A tyrosine sits near the end of a helix in the target, lumazine-binding protein, in a site that also offers leucines, serines, acidic side chains and aromatic residues on neighbouring strands. Changes in binding are judged from predictions, so the structures and outcomes here are all computed rather than measured.

Target sequence: MALKKLSLGALWLFSNLGMAQTAQDTLAIKQVALDYIEAQHKVNPQQMERALHPRMVKRTFWKDKATGKDYLRETSTESMVLLAESYNKKGDAFPPHPKKDVILLDVSSRTASVKLIANEWIDYMHIVKLNGTWKLVNVLWQFNDVRQH

Starting minibinder, 92 residues: MSAEERAYRATADPASYEGDLEEQREIVRLAKIKDREERLAALRRYYKEKIGIDTDDIPPERFLNIVEVFAKHWAKKDKKRRAATGEPPADE

This is the structural model for those sequences.
Amino acid sequence: MALKKLSLGALWLFSNLGMAQTAQDTLAIKQVALDYIEAQHKVNPQQMERALHPRMVKRTFWKDKATGKDYLRETSTESMVLLAESYNKKGDAFPPHPKKDVILLDVSSRTASVKLIANEWIDYMHIVKLNGTWKLVNVLWQFNDVRQH
Amino acid sequence: MSAEERAYRATADPASYEGDLEEQREIVRLAKIKDREERLAALRRYYKEKIGIDTDDIPPERFLNIVEVFAKHWAKKDKKRRAATGEPPADE
């Protein structure tokens, strides 16, 4: 019978790598949310494309005026990149120091839930680590209509 | 809501509607209208009456800038698609 012994040094090394990775992940997750909103502020479609997974979808509720019924409105990565190029093209769509508060709601090893509070919008975000890189994959948003935000 | 606050909020995402091919082609056509006021009126009417999106609160220049960028993108994709399928080109 052969006994295997795990080195205490190897265990310590794995623990410290996990702690460093968690801190690095937190910074990267925050940067994804900041890239998303700053790309719109700065008219930077490349920054938007960098933040978004190609299959990202942004959703909100919208009312059909003819029927009065709600439906979901979807906006793709492709459209968000185009919007980053066009929304603030004149440079006057945002105040000089626009609000961009990023709140990490919950962080796991490869998934995160984030809230972005902007002047116009409240964005609930899901960010996923894929192939070593964090990307935005879902946004659920509404107009910012809560005074305490 | 103040008029300034309404204008500030008016552009959150309504012009970023991703239409089907028929809608994209019509928006591309309308975006080519040369007279600015006629173009604006035609686009706002189409969004409101055909798509169901009210764009009146979006400042006119911002709305037209967004539509121009989207329409150019859709026109490029449609040209590539027509070339791949043998469908004749759209008008220029």
């Amino acid at each position: 019978m052969a006994l295997k012994k795990l080195s205490l040094g190897a265990l310590w090394l794995f623990s410290n790598l996990g702690m460093a990775q968690t801190a690095q992940d937190t910074l990267a997750i925050k940067q994804v949310a900041l890239d998303y909103i700053e790309a719109q502020h700065k008219v930077n479609p490349q920054q938007m494309e960098r933040a978004l997974h190609p299959r990202m979808v942004k959703r909100t509720f919208w009312k059909d005026k003819a029927t009065g019924k709600d439906y979901l409105r979807e906006t793709s990565t492709e459209s968000m990149v185009l919007l980053a190029e066009s929304y603030n093209k004149k440079g006057d769509a945002f105040p000089p120091h626009p609000k961009k508060d990023v709140i990490l709601l919950d962080v796991s090893s490869r998934t995160a839930s984030v809230k972005l509070i902007a002047n116009e919008w409240i964005d609930y975000m899901h960010i996923v680590k894929l192939n070593g890189t964090w990307k935005l994959v879902n946004v659920l948003w509404q107009f910012n209509d809560v005074r305490q935000h | 809501m103040s008029a300034e606050e309404r204008a500030y909020r008016a552009t959150a995402d309504p012009a970023s509607y991703e239409g089907d091919l028929e809608e994209q082609r019509e928006i591309v056509r309308l975006a080519k209208i040369k007279d600015r006021e006629e173009r604006l009126a035609a686009l706002r009417r189409y969004y409101k009456e055909k798509i169901g999106i009210d764009t009146d609160d979006i400042p006119p220049e911002r709305f037209l800038n967004i539509v121009e960028v989207f329409a150019k993108h859709w026109a490029k994709k449609d040209k590539k698609r027509r070339a791949a399928t043998g469908e004749p080109p759209a008008d220029e």

The binder's helix 4 lies along the target helix carrying E78 through Y87, while its helix 1 reaches target W121, W141 and F143. Each mutant is made from the baseline, the best design so far.

## Mutant 1

I66L changes a helix 4 residue resting against target L83, S86 and Y87. Compared with the baseline, the predicted binding outcome is a large loss. No reliable pose emerges. Since leucine is similarly hydrophobic, the branching of isoleucine probably matters.

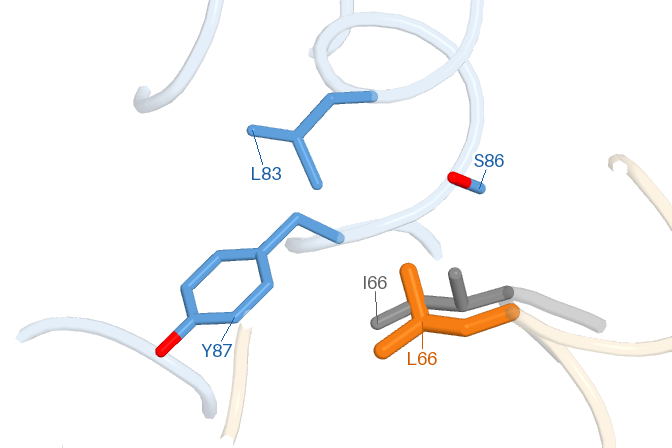
I66L beside target L83, S86 and Y87, with the old side chain gray, the new one orange and target residues blue. In every panel, a dashed line is a polar contact in that particular model; the text follows the consensus of the predictions, so the two can differ.

## Mutant 2

Y8R, D13P and S16T alter helix 1, and N65D alters helix 4. Binder Y8 touches target F94 and hydrogen-bonds to E120, D13 meets target T75 and W141, S16 touches target L83, and N65 touches target K89. With these edits included, the binder is expected to outbind the baseline, and all four carry forward.

The pose shifts. Binder T16 and the P13 backbone hydrogen-bond to target R73, R8 has no stable partner, and D65 takes over from binder E61 in a salt bridge to target K90. An acid plausibly suits this lysine-bearing loop, but no single edit can be credited.

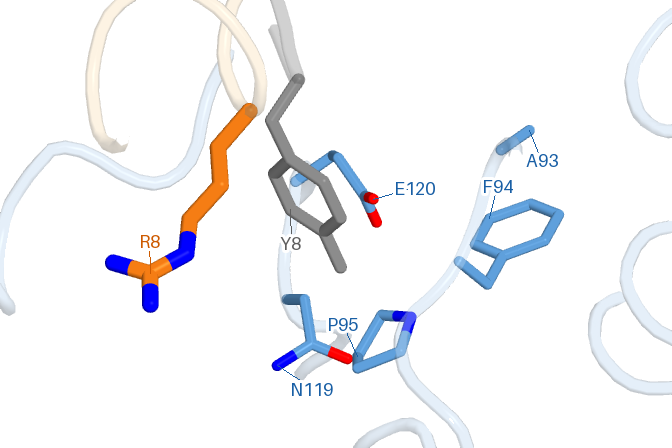
Y8R with target A93, F94, P95, N119 and E120.

## Mutant 3

P88E changes a binder loop residue with no lasting target contact. Predicted binding after the edit is essentially unchanged, so the baseline stays. The pose moves, but the glutamate also finds no partner.

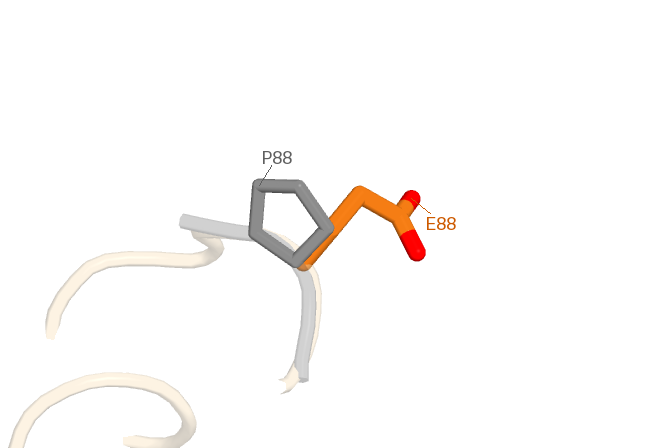
P88E, with no target residue near enough to draw.

## Mutant 4

D65S, I66M, V69S and K77L all fall in helix 4. Binder D65 and K77 form salt bridges with target K90 and E78, while I66 and V69 together cover target L82, E85, S86 and Y87. In this mutant, modelled binding is far weaker than in the baseline. The binder cannot be placed confidently, perhaps because both charge pairs vanish while the packing between them changes.

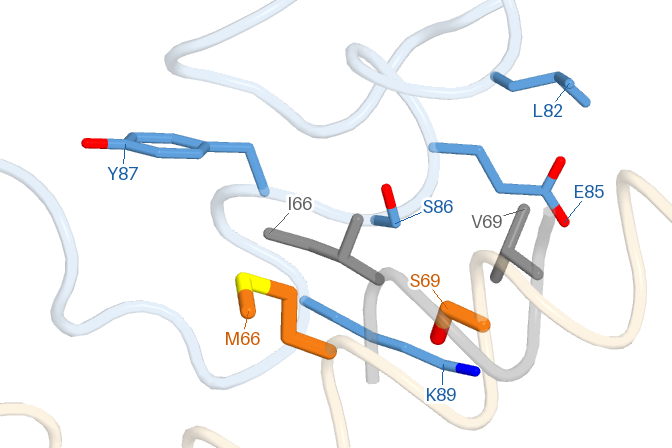
V69S and I66M laid onto the earlier pose, near target L82, E85, S86, Y87 and K89.

## Mutant 5

I66P replaces the helix 4 isoleucine lying against target S86 and Y87. The computed outcome, relative to the baseline, is a heavy loss. There is no dependable pose. Proline lacks both isoleucine's shape and a backbone amide hydrogen, so it may disturb the packing and the helix alike.

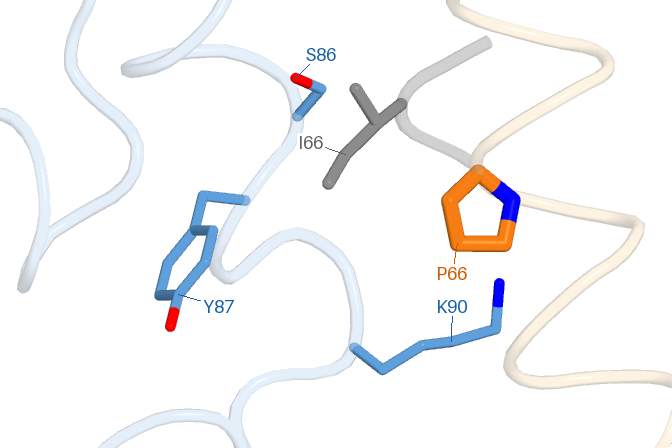
I66P laid onto the earlier pose, near target S86, Y87 and K90.

## Mutant 6

This mutant combines P14E, E18L, G52V and D65W. Binder P14 and G52 graze target R73 and W62, respectively; loop residue E18 hydrogen-bonds to target S76 and S79; and D65 pairs with target K90. Carrying these edits, the binder is predicted to fall far short of the baseline. Its placement is uncertain. Leucine cannot make those hydrogen bonds, nor tryptophan the salt bridge, and either could contribute.

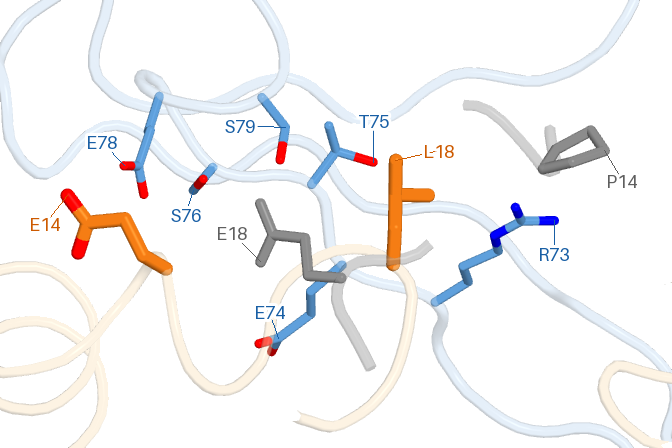
E18L and P14E laid onto the earlier pose, near target R73, T75, S76 and S79.

## Mutant 7

G19A adds a methyl group at a binder loop position without steady target contact. Predicted binding improves, and A19 joins the baseline. Alanine makes no stable contact either, although the pose shifts and binder E18 stops packing against target S79. The contacts do not explain the gain; a stiffer loop is one possibility.

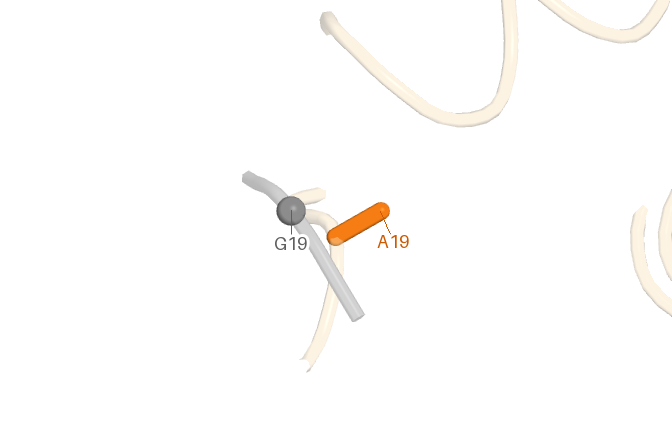
G19A, with no target residue within drawing range.

## Mutant 8

R45E reverses a charge in binder helix 3, off the interface. In this mutant, computed binding is about as strong as in the baseline, which keeps R45. The glutamate is likewise out of contact, which probably explains the tolerance.

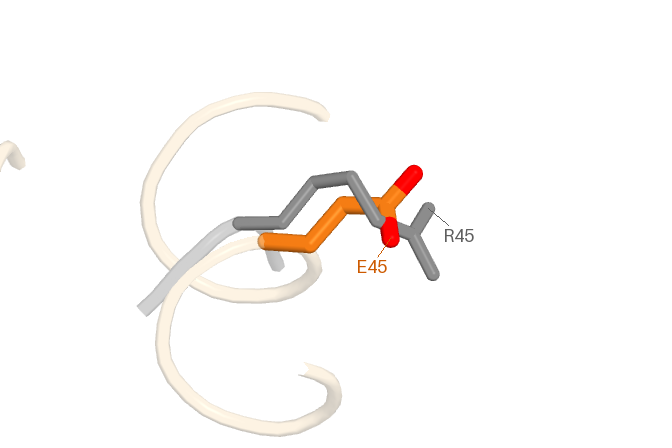
R45E, with no target residue close enough to show.

## Mutant 9

R8Y, T11F, D54E and F70M come together. Binder R8 now touches target E120, T11 brushes target Y87 and W121, D54 pairs with target K65, and F70 covers target S79, L82 and L83. Against the baseline, the predicted result is a large loss.

In a shifted pose, binder Y8 meets target W62 and F11 meets target W121 and W141. Binder E54 lacks the salt bridge, M70 scarcely reaches target L82, and A12 leaves target F143. The new aromatic contacts apparently fail to compensate.

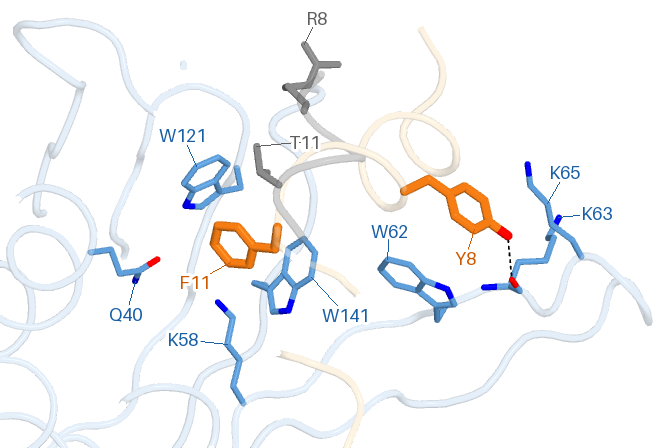
R8Y and T11F near target W62, W121 and W141, with the old binder laid onto the new pose.

## Mutant 10

P14F changes a helix 1 residue that currently has no stable target partner. With this edit, the binder is expected to outbind the baseline, and F14 carries forward.

Phenylalanine makes no steady contact itself, but the pose adjusts. Binder P13 gains packing against target W62 and a backbone hydrogen bond to R73, binder K77 settles against target E78, and binder R62 leaves target Y87. The benefit looks indirect, perhaps from relaxing two consecutive prolines.

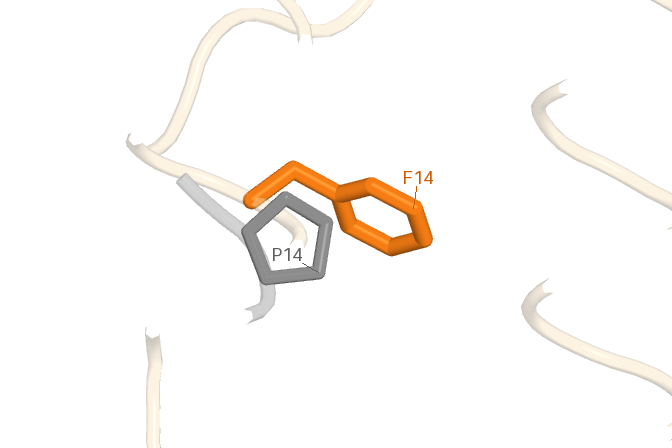
P14F, with no target residue near enough to draw.

## Mutant 11

Y17F removes the hydroxyl from a binder loop residue resting on target R73. Modelled binding is about unchanged, and Y17 stays. Binder F17 only grazes that arginine, while T16 gains packing against target T75. The hydroxyl seems dispensable.

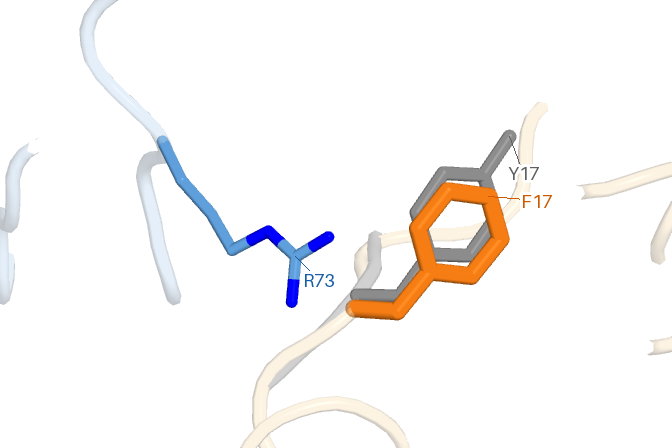
Y17F beside target R73.

## Mutant 12

E92Q neutralizes the binder's C-terminal side chain, which has no lasting target contact. This mutant is predicted to bind about as strongly as the baseline and is not kept. Glutamine stays unengaged, and binder K77 loses its packing against target E78 at little apparent cost.

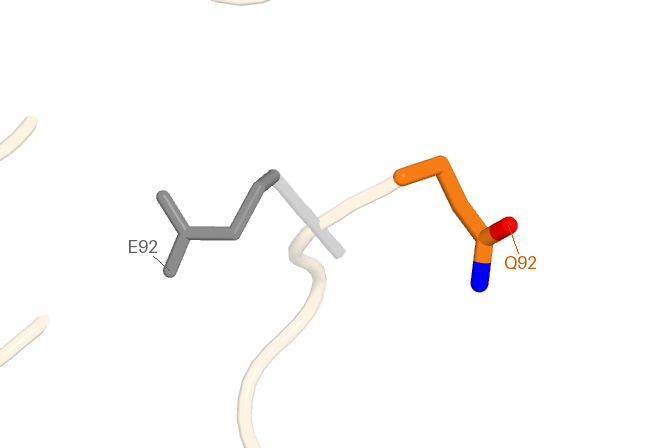
E92Q, with the old binder laid onto the new pose and no target residue in range.

## Mutant 13

E4A, E5R and R9K alter helix 1, alongside K77Y in helix 4. Binder E4 skims target D92 to F94, E5 sits against target E120, R9 touches target F143 and hydrogen-bonds to the N144 backbone, and K77 pairs with target E78. The computed outcome against the baseline is a large loss. No trustworthy pose results. Removing the salt bridge or arginine's hydrogen-bonding reach could be responsible, but the edits cannot be separated.

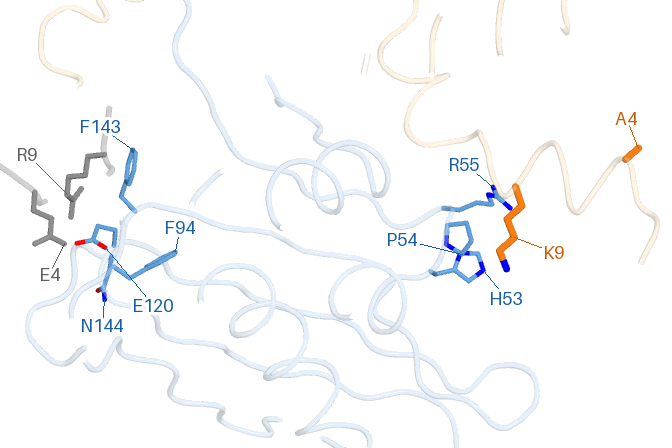
R9K and E4A laid onto the earlier pose, near target F94, E120, F143 and N144.

## Mutant 14

P88E returns on the current baseline, where the binder's loop proline still lacks a target partner. With it included, the binder is expected to track the baseline closely, and P88 stays. Glutamate again makes no steady contact, and the loss of binder K77's packing against target E78 seems unimportant.

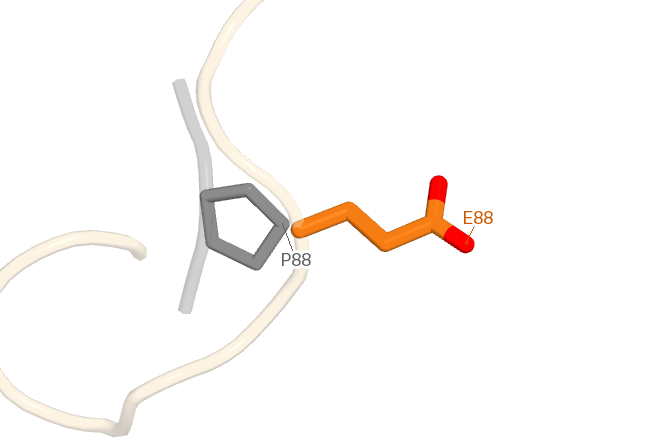
P88E, with no target residue close enough to show.

## Mutant 15

The edits are R8Y, R9M, A15V and F70A. Binder R8 now touches target A93 and forms a salt bridge with E120, R9 engages target F143 and N144, A15 touches target L83, and F70 covers target S79, L82 and L83. Predicted binding after these edits is roughly unchanged, so none is kept.

Binder Y8 nestles among target Y87, E120, W121 and F143, while M9 and V15 retain target F143 and L83, respectively. Binder E4 gains target F94 and P95, and E5 gains target N119. In helix 4, A70 hardly reaches target L82 and V69 loses it. Added helix 1 packing may offset the thinner helix 4 contact.

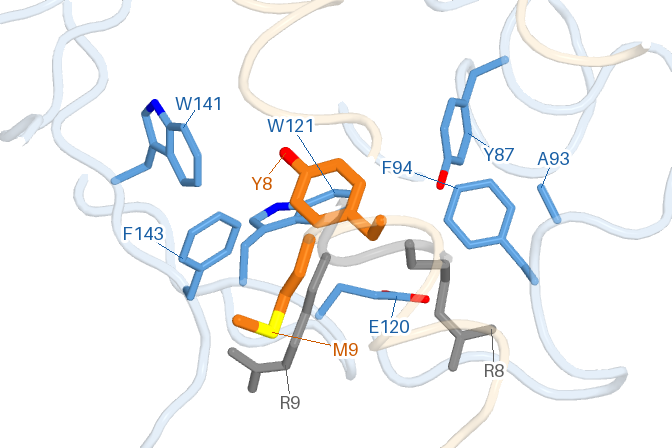
R8Y and R9M with target Y87, E120, W121 and F143.

## Mutant 16

R8K, R9L, I66T and V69H span both contact helices. The binder's two arginines engage target A93, E120, F143 and N144, while its I66 and V69 cover target L82, E85, S86 and Y87. In this mutant, modelled binding is much weaker than in the baseline.

Binder K8 and L9 still touch target E120 and F143, but without the salt bridge and backbone hydrogen bond. Binder T66 only brushes target S86, and F70 leaves target S79. These losses probably outweigh a new hydrogen bond from binder H69 to target E85.

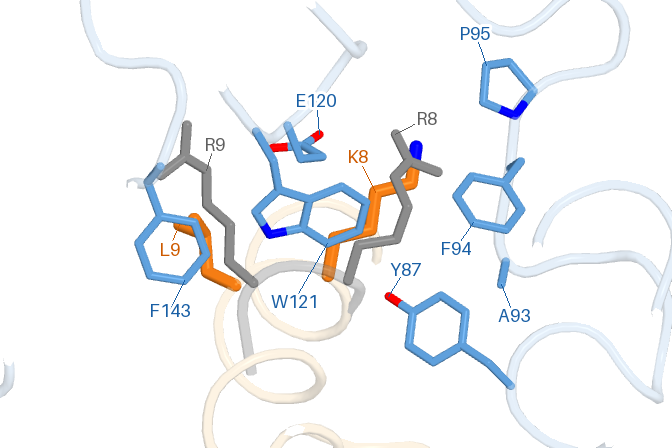
R8K and R9L with target Y87, A93, E120 and F143.

## Mutant 17

R36K swaps basic residues in binder helix 3, at a position without stable target contact. Relative to the baseline, the predicted outcome is a wash, and R36 stays. Lysine keeps the charge and remains unengaged, so the interface probably feels little difference.

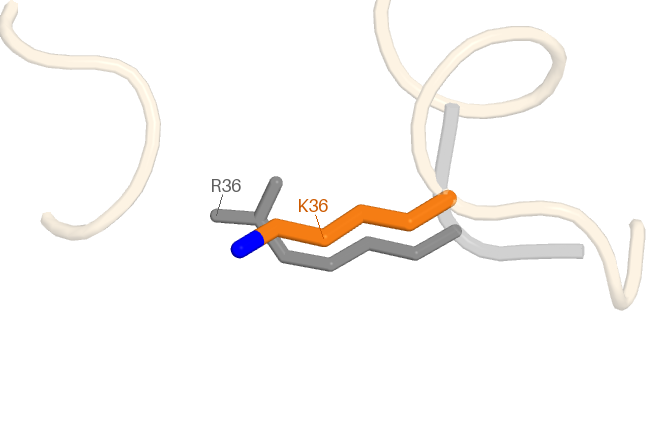
R36K, with no target residue within drawing range.

## Mutant 18

E5K reverses a helix 1 charge lying against the similarly charged target E120. With this edit, the binder is predicted to stay level with the baseline, so E5 remains. Binder K5 still touches E120, R9 gains a salt bridge to it, and binder A12 and T16 gain packing against target W121 and T75. These contacts look favorable and do not explain the flat result.

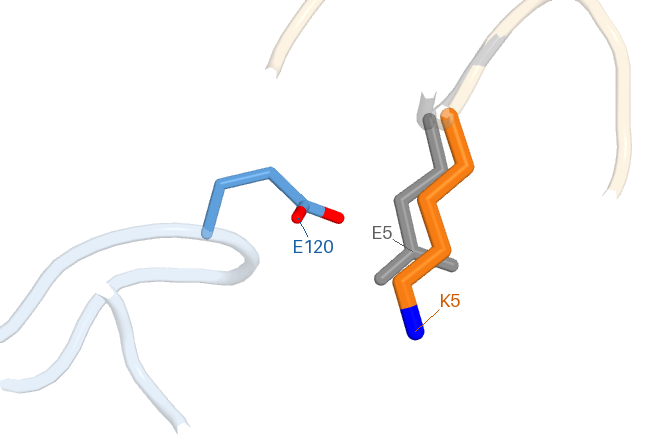
E5K beside target E120.

## What the predictions favor

The best design is mutant 10, which carries Y8R, D13P, P14F, S16T, G19A and N65D. It is predicted to bind far better than the start, with a confidently modelled interface.

Final sequence: MSAEERARRATAPFATYEADLEEQREIVRLAKIKDREERLAALRRYYKEKIGIDTDDIPPERFLDIVEVFAKHWAKKDKKRRAATGEPPADE

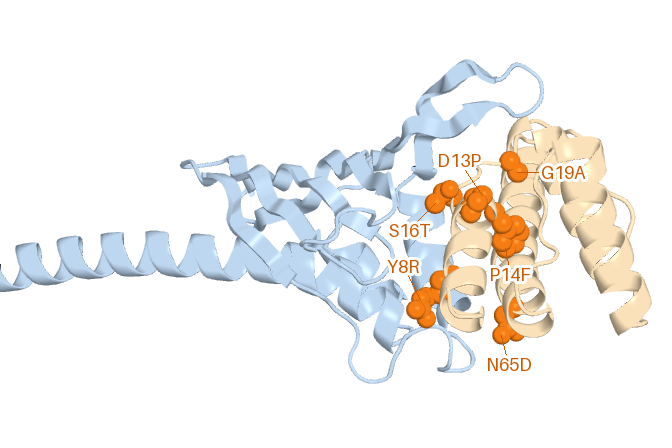
The final complex, with the target pale blue, the binder pale orange and side chains that differ from the start as orange spheres.

The predictions favor a helix 4 with a hydrophobic middle and charged ends. Binder I66 fits against target S86 and Y87, while V69 and F70 cover the surface around target L82. At one end, binder R62 and D65 pair with target D92 and K90; at the other, binder H73 and K77 engage target E78.

In helix 1, arginines at 8 and 9 suit target E120, F143 and the N144 backbone, although tyrosine and methionine are tolerated in one combination. Binder P13, T16 and E18 supply hydrogen bonds along target R73 to S79. Binder F14 and A19 each help as single edits, apparently indirectly.

Above all, the predictions argue against replacing binder I66, since every mutant that does so fares far worse, even with leucine alone. Removing the polar contacts of binder E18, D65 or K77 also looks risky, though that evidence comes only from combined edits. The substitutions tried singly at binder positions 5, 17, 36, 45, 88 and 92 bring no clear predicted gain.